# Side-chain changes in a nanobody against a MoaD/ThiS family protein

The target is a MoaD/ThiS family protein from Lutispora.

Target sequence: MVKVRFFGMIRMKIKESSLEIEADSVSELLKKLPMMFAEIAPADLKNCIIYVNGTDIVKLKLYGTALKEGDEVQVFSPVAGG

Starting nanobody sequence: QVQLVESVGGLVQPGDSLRLSCAASGPTSSIKVMAWFRQVPGKEREFVSHISIFGGTKYADSVEGRFTISRDSAKRTVYLQMNTLAPEDTAAYYCAALRRLRGLGLRPEDYDSWGQGTLVTVSS

In silico complex, binder last:
């Protein structure tokens, strides 16, 4: 189980602050969110800032960053105009 | 163990509608996705539709626009409204439940629990 916390626009869209999901990578995690929530399109996730256990994935392996049981992922959606 | 019971299917004419239901019992609070699959004898189970506890839905291309999946969370029940039925929709229809979000919920092996199936026959 990976705990996912949502911030910004995505949190407002889905009205959930967190969710527990099984995923072996950040990429897999992001593919599951549009499946779970009608309000989220894949494009909504494209520009999100993502932390795994407090570390920005740009400092890891980006979307290929591996996840394991107990990891915490934070998803920050930008407040970007059109 | 989660137990799934499908409603009785039926024999219908082309163009008819039919509504299937699937009631879940047991430790149902852990269910994240419920789905319908179908199977013609001698072929693999084919994805029809699924719905998540948060309202996300997905349909196979062959049924999109004709079938609608919905759920009643209070009754732990999922429904499949099948409109404009054709002979190619003839199959055993199976309800399935997924507790751990493995994969994308499009393959039979993604699901933890299965009903016994119910036959829908569309005459030719």
């Amino acid at each position: 189980m990976v705990k996912v916390r949502f911030f910004g626009m995505i949190r407002m869209k889905i009205k959930e602050s967190s969710l527990e999901i099984e995923a072996d990578s950040v990429s897999e995690l992001l593919k599951k969110l549009p499946m779970m929530f009608a309000e989220i399109a894949p494009a909504d996730l494209k520009n999100c800032i993502i932390y795994v256990n407090g570390t920005d994935i740009v400092k890891l392996k980006l979307y290929g960053t591996a996840l394991k049981e107990g990891d915490e992922v934070q998803v920050f959606s930008p407040v970007a105009g059109g | 163990q989660v137990q799934l019971v499908e409603s009785v299917g039926g024999l219908v004419q082309p163009g008819d509608s039919l509504r299937l239901s699937c009631a879940a019992s047991g430790p149902t609070s852990s269910i994240k996705v419920m789905a319908w699959f179908r199977q013609v004898p001698g072929k693999e189970r084919e994805f029809v539709s699924h719905i998540s506890i948060f309202g996300g839905t997905k349909y196979a291309d062959s049924v999109e626009g004709r079938f609608t999946i919905s759920r009643d969370s209070a009754k732990r029940t999922v429904y499949l409204q099948m409109n404009t039925l054709a002979p190619e929709d003839t199959a055993a229809y199976y309800c399935a439940a997924l507790r751990r979000l493995r994969g994308l919920g499009l393959r039979p092996e993604d699901y933890d629990s299965w009903g016994q199936g119910t036959l829908v026959t569309v005459s030719s």

All structures here are computed, and every statement about binding is a prediction from a modelled interface, not a measurement.

## 1. G56->A/R99->I/L101->G

The first step combines G56->A in CDR2 with R99->I/L101->G in CDR3 (numbered sequentially along the chain), and predicted binding becomes far stronger. The starting nanobody has no reliable placement on the target, whereas this variant settles into one. Its new A56 methyl group rests against target M36, F37 and A38, G101 forms a backbone hydrogen bond to target K32, and I99 grazes target M1.

Added nonpolar contact and a more flexible CDR3 may both help, but their effects cannot be separated. This variant becomes the template, the best design so far, on which further changes are made.

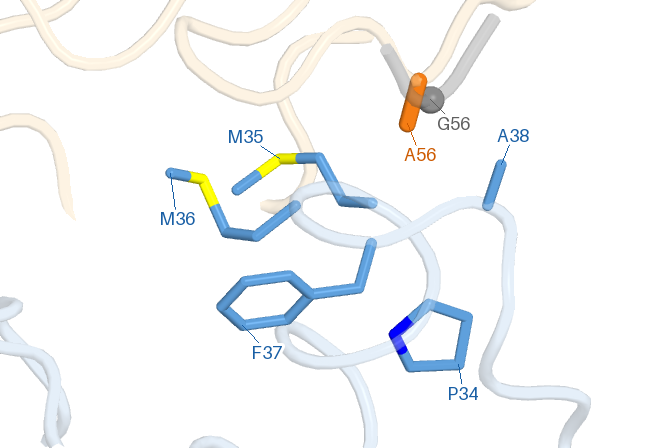
G56->A beside target P34, M35, M36, F37 and A38, with the old side chain in gray, the new one in orange and target residues in blue. These views use one predicted model apiece and draw its polar contacts as dashes; the description keeps to bonds found in a majority of the models.

## 2. V33->I

V33->I, in CDR1, makes predicted binding weaker. Valine lies against target M35, and the longer isoleucine reaches M36 as well. Elsewhere, however, binder I53 leaves target M36, binder R102 stops packing against target D24, and the G101 hydrogen bond to target K32 disappears. The extra bulk seems to displace the neighbouring loops, and the template keeps valine.

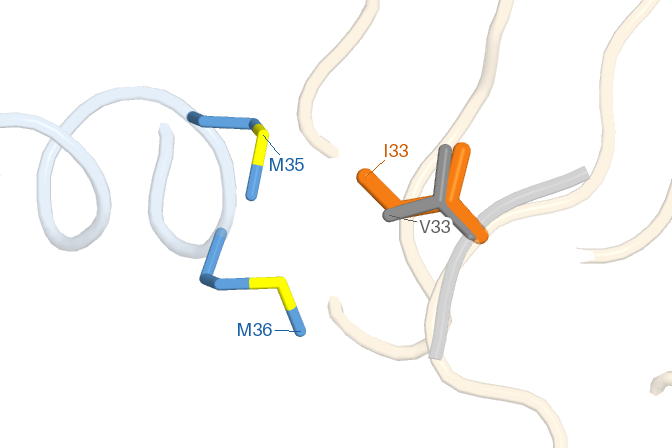
V33->I next to target M35 and M36.

## 3. F54->N

With F54->N in CDR2, predicted binding is far weaker. The template's phenylalanine sits among target E16, L19, M36 and F37, a mostly hydrophobic patch, while the variant has no dependable position on the target. A small polar amide is probably a poor substitute for a ring covering that surface. F54 stays.

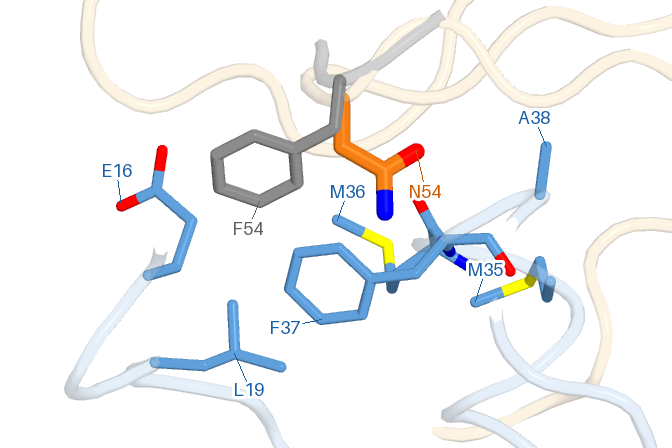
F54->N overlaid on the template's pose, with target E16, L19, M35, M36, F37 and A38.

## 4. K32->L/V33->I/L104->F

Predicted binding is essentially unchanged by K32->L/V33->I/L104->F. In CDR1, leucine gives up the lysine's hydrogen bond to the target E20 backbone, keeps contact with M36 and adds I21. Binder I33 again touches target M35 and M36, and in CDR3, F104 adds target M35 to the K31 and K32 contacts that leucine makes.

Meanwhile binder I53 loses target M36, and binder R102 loses its packing and salt bridge with target D24. Since V33->I alone is unfavorable, the other two changes may together compensate for it. The template is retained.

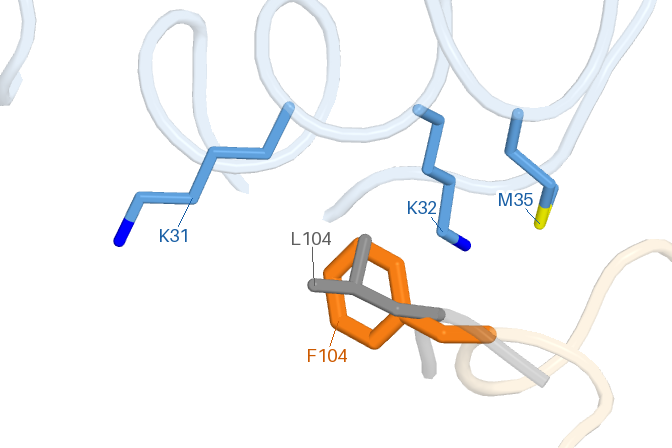
L104->F beside target K31, K32 and M35.

## 5. R102->S/L104->Y/G105->H

The CDR3 changes R102->S/L104->Y/G105->H give far weaker predicted binding, with no trustworthy model of the complex. In the template, R102 forms salt bridges with target E22 and D24 and a backbone hydrogen bond to target K32. Binder L104 leans on target K31 and K32, and G105 brushes target M35. Lost charge, an added hydroxyl or crowding where glycine stood could each be responsible. None of the changes is kept.

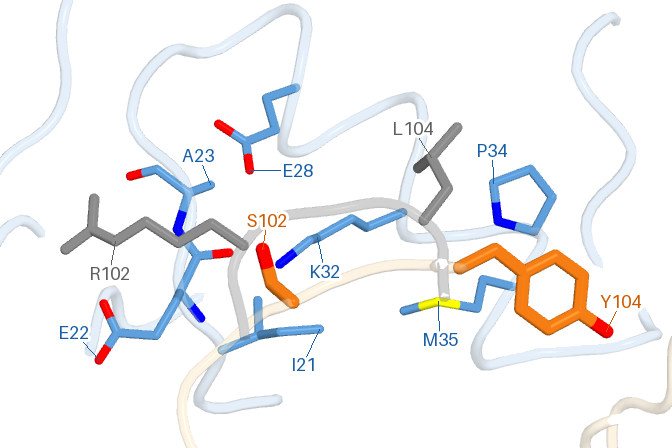
R102->S/L104->Y superimposed on the template's pose, with target I21, E22, A23, E28, K32, P34 and M35.

## 6. V33->P/F54->Y/R102->S

V33->P/F54->Y/R102->S alters all three CDRs, and predicted binding is much weaker. The variant cannot be placed with confidence, so only the old contacts offer clues. Proline may distort CDR1 where valine meets target M35, tyrosine brings a hydroxyl to the patch around target L19 and F37, and serine cannot reproduce the salt bridges to target E22 and D24. The template stands.

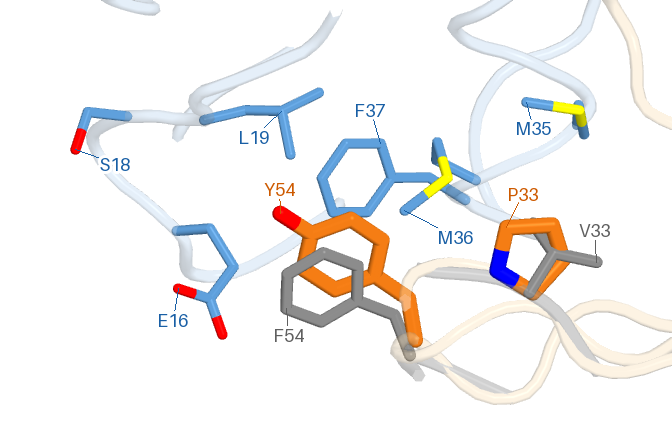
F54->Y/V33->P laid onto the template's pose, with target E16, S18, L19, M35, M36 and F37.

## 7. V33->T/F54->D/G101->S

After V33->T/F54->D/G101->S, predicted binding is far weaker and no reliable arrangement emerges. Threonine adds polarity beside target M35, aspartate puts a negative charge at a hydrophobic patch bordered by target E16, and serine restricts the backbone that bonds to target K32. Step 3 suggests that losing the F54 ring could suffice, although the other changes may contribute. All are discarded.

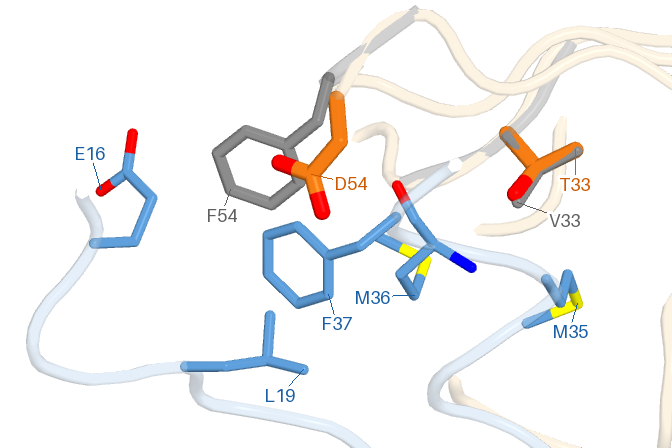
F54->D/V33->T overlaid on the template's pose, with target E16, L19, M35, M36 and F37.

## 8. I53->K/I99->T/L104->F

Combining I53->K in CDR2 with I99->T/L104->F in CDR3 leaves predicted binding much weaker, and the binder's position becomes uncertain. In the template, I53 contacts target M36, I99 only skims target M1, and L104 lies along target K31 and K32. F104 is tolerated in step 4, which points toward the other changes or the combination, but the contacts do not settle the cause. The template remains as it is.

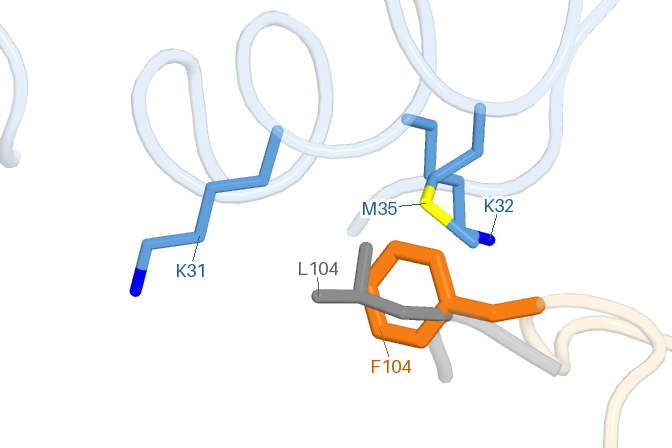
L104->F with target K31, K32 and M35.

## 9. K32->L/I53->K/L104->F

K32->L/I53->K/L104->F yields stronger predicted binding. Binder L32 trades the hydrogen bond to the target E20 backbone for nonpolar contact with I21, while still touching M36. Binder K53 only just reaches target M36, and F104 maintains contact with target K31 and K32, whose long aliphatic stems can support a ring.

Binder R100 also gains a backbone-to-backbone hydrogen bond with target E22. In exchange, binder V33 leaves target M35, and R102 loses its salt bridge to target E22 and its packing against D24.

This variant differs from step 8 only in having L32 and retaining I99, so one or both of these matter, and K53 with F104 is acceptable in this setting. It becomes the new template.

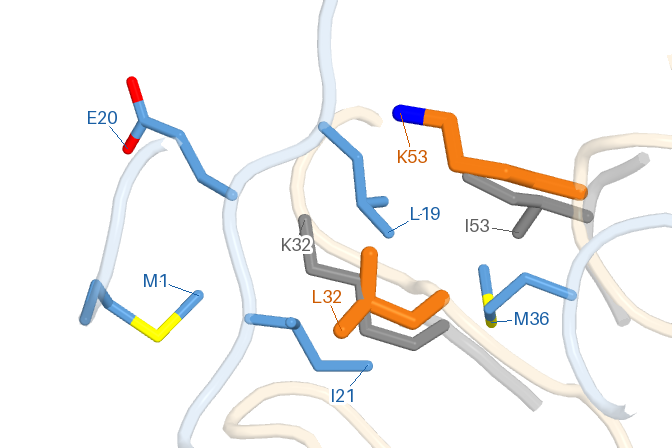
K32->L/I53->K near target M1, L19, E20, I21 and M36.

## 10. F54->Y/G103->A/F104->A

Predicted binding is far weaker for F54->Y/G103->A/F104->A, which has no well-defined complex. Tyrosine again adds a hydroxyl at the patch around target L19 and F37. Binder G103 makes a backbone hydrogen bond to target K32 that alanine might strain, and A104 lacks the ring that covers target K31 and K32. Tyrosine is accompanied by other changes both here and in step 6, so its own cost is unknown. Nothing is carried forward.

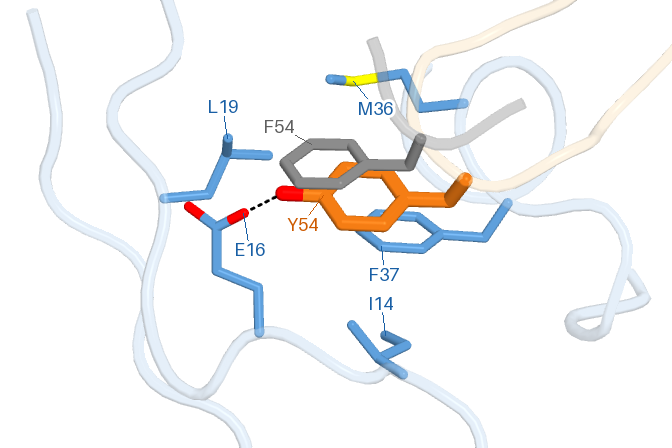
F54->Y among target I14, E16, L19, M36 and F37.

## 11. S52->D/F54->I/G105->I

S52->D/F54->I/G105->I results in much weaker predicted binding and no credible placement. In the template's CDR2, S52 sits against target M36 and hydrogen-bonds to its backbone. Aspartate is larger, charged and unable to donate a hydrogen bond as a hydroxyl can. The isoleucines remove the aromatic ring at binder position 54 and add bulk near target M35. Any of these could disturb the fit, and the template is kept.

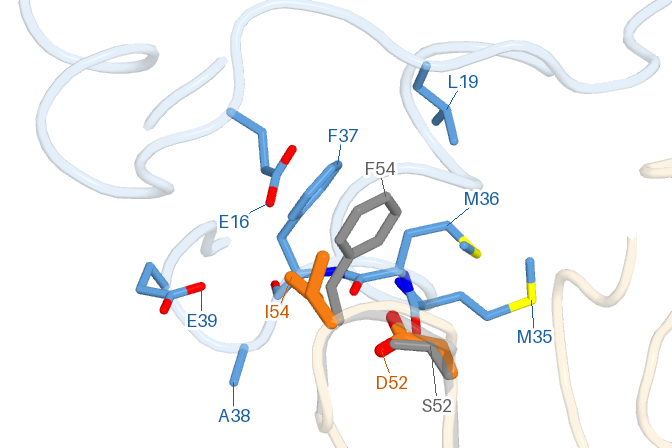
F54->I/S52->D superimposed on the template's pose, with target E16, L19, M35, M36, F37, A38 and E39.

## 12. F54->I/R102->L/F104->R

With F54->I/R102->L/F104->R, predicted binding is far weaker, and the modelled position is unreliable. Binder R102 has only glancing contact with target E22 and K32 in this template, so the other changes offer likelier explanations. Isoleucine may fill the F54 site poorly, and arginine at binder position 104 would bring positive charge beside target K31 and K32. The variant is set aside.

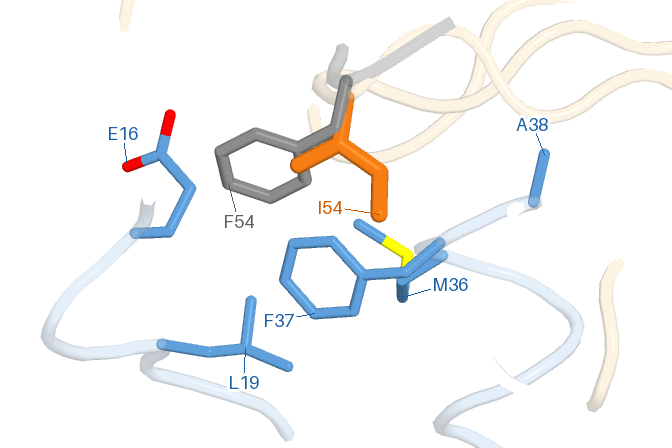
F54->I laid onto the template's pose, with target E16, L19, M36, F37 and A38.

## 13. F54->L

F54->L on its own makes predicted binding far weaker. Leucine preserves hydrophobic character where the ring meets target E16, L19, M36 and F37, yet the binder no longer docks convincingly. Together with step 3, this suggests that the patch needs the size and flat shape of phenylalanine as well as a nonpolar surface. The template keeps F54.

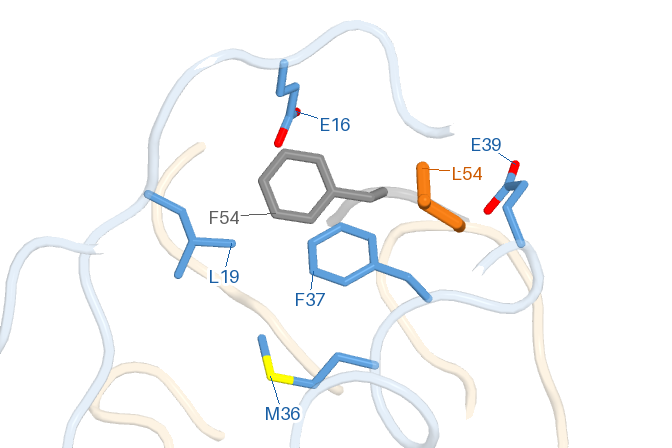
F54->L beside target E16, L19, M36, F37 and E39.

## 14. G101->S

Much weaker predicted binding follows G101->S in CDR3. Serine retains the backbone hydrogen bond to target K32 and adds contact with target I21. However, binder L32 loses I21, and the backbone bond between binder R100 and target E22 is gone. Even a small side chain here appears to compete with its neighbours for space, so glycine stays.

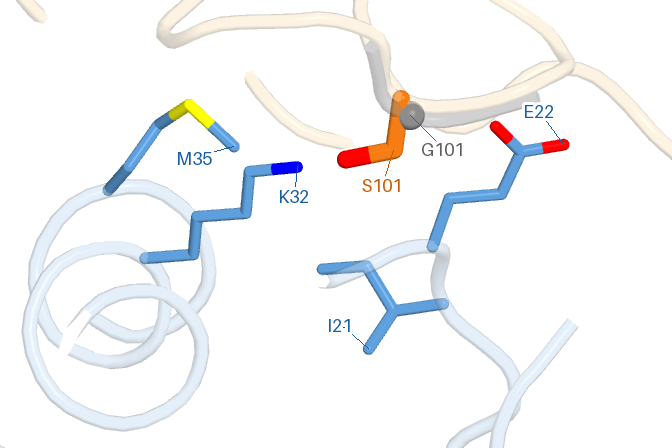
G101->S with target I21, E22, K32 and M35.

## 15. S52->F/R102->T/F104->P

For S52->F/R102->T/F104->P, predicted binding is far weaker and the complex is poorly defined. Phenylalanine replaces the small hydroxyl side chain bonded to the target M36 backbone, and threonine replaces an arginine only lightly engaged with the target. Proline removes the aromatic surface against target K31 and K32 and may bend CDR3. The individual effects are unresolved, and the template is unchanged.

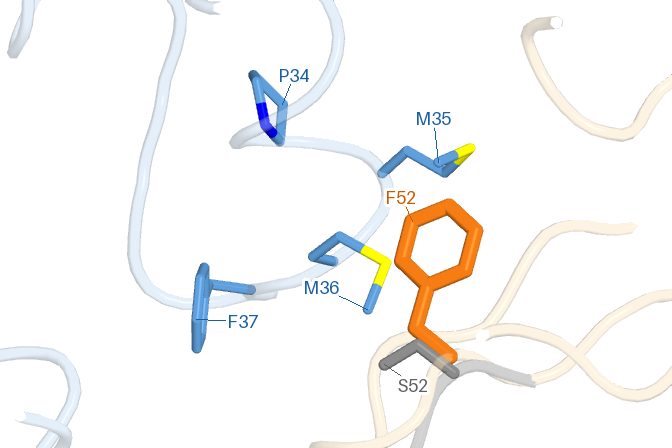
S52->F overlaid on the template's pose, with target P34, M35, M36 and F37.

## 16. L98->A

L98->A, in CDR3, makes predicted binding stronger. Neither leucine nor alanine has a persistent contact with the target, so direct contacts do not explain the result. A smaller side chain might let the loop settle more favorably. The change is kept.

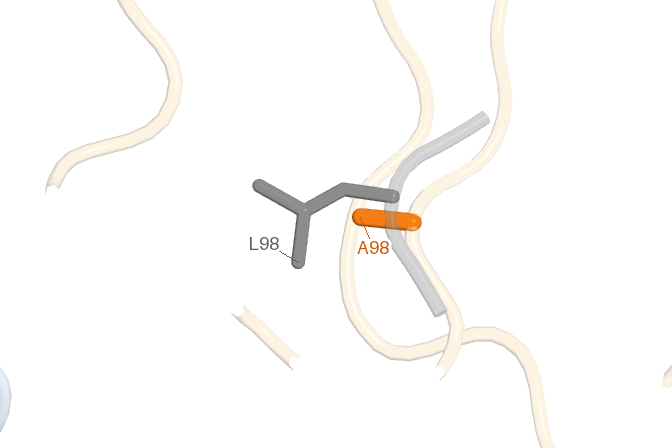
L98->A, with no target residue close enough to be drawn.

## The resulting design and what the target favors

The best design is the variant from step 16, carrying K32->L/I53->K/G56->A/L98->A/R99->I/L101->G/L104->F. Its predicted binding is far stronger than that of the starting nanobody, and its interface is modelled with confidence.

Final sequence: QVQLVESVGGLVQPGDSLRLSCAASGPTSSILVMAWFRQVPGKEREFVSHISKFGATKYADSVEGRFTISRDSAKRTVYLQMNTLAPEDTAAYYCAAAIRGRGFGLRPEDYDSWGQGTLVTVSS

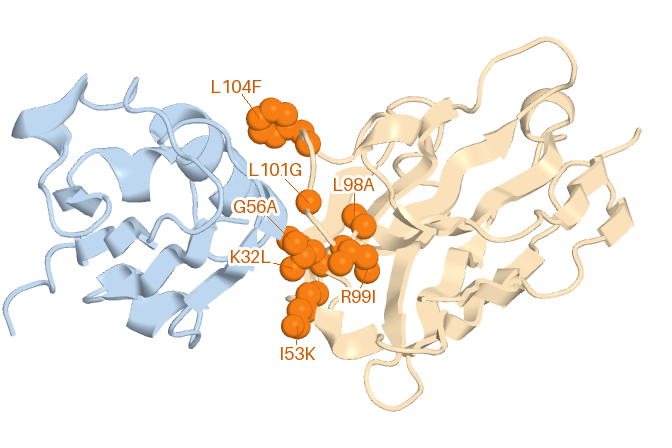
The whole final complex, with the target in pale blue, the binder in pale orange and side chains that differ from the start as orange spheres.

The predictions favor a binder that covers the hydrophobic surface around target M36. The clearest preference is for phenylalanine at binder position 54, against target E16, L19, M36 and F37. Around it, the model places a small hydrogen-bonding S52 at the target M36 backbone, a compact A56 against target M36 to A38, an aliphatic L32 on target I21 and M36, and H50 on target M35. These surrounding positions are not tested singly.

In CDR3, the favored design has glycines at 101 and 103, whose backbones bond to target K32, and a large nonpolar residue at 104 over target K31 and K32. Binder R100 pairs its backbone with target E22, touches M1 and forms salt bridges with E22 and E69, while binder R102 rests against target E22. Away from the contact surface, alanine is preferred to leucine at binder position 98.

The predictions argue most directly against replacing binder F54 with a smaller residue, whether polar or aliphatic, adding a side chain at G101, or enlarging V33 to isoleucine. With less certainty, because the evidence comes from combined changes, they also disfavor bulk or charge at binder position 52 and alanine, proline or arginine at 104.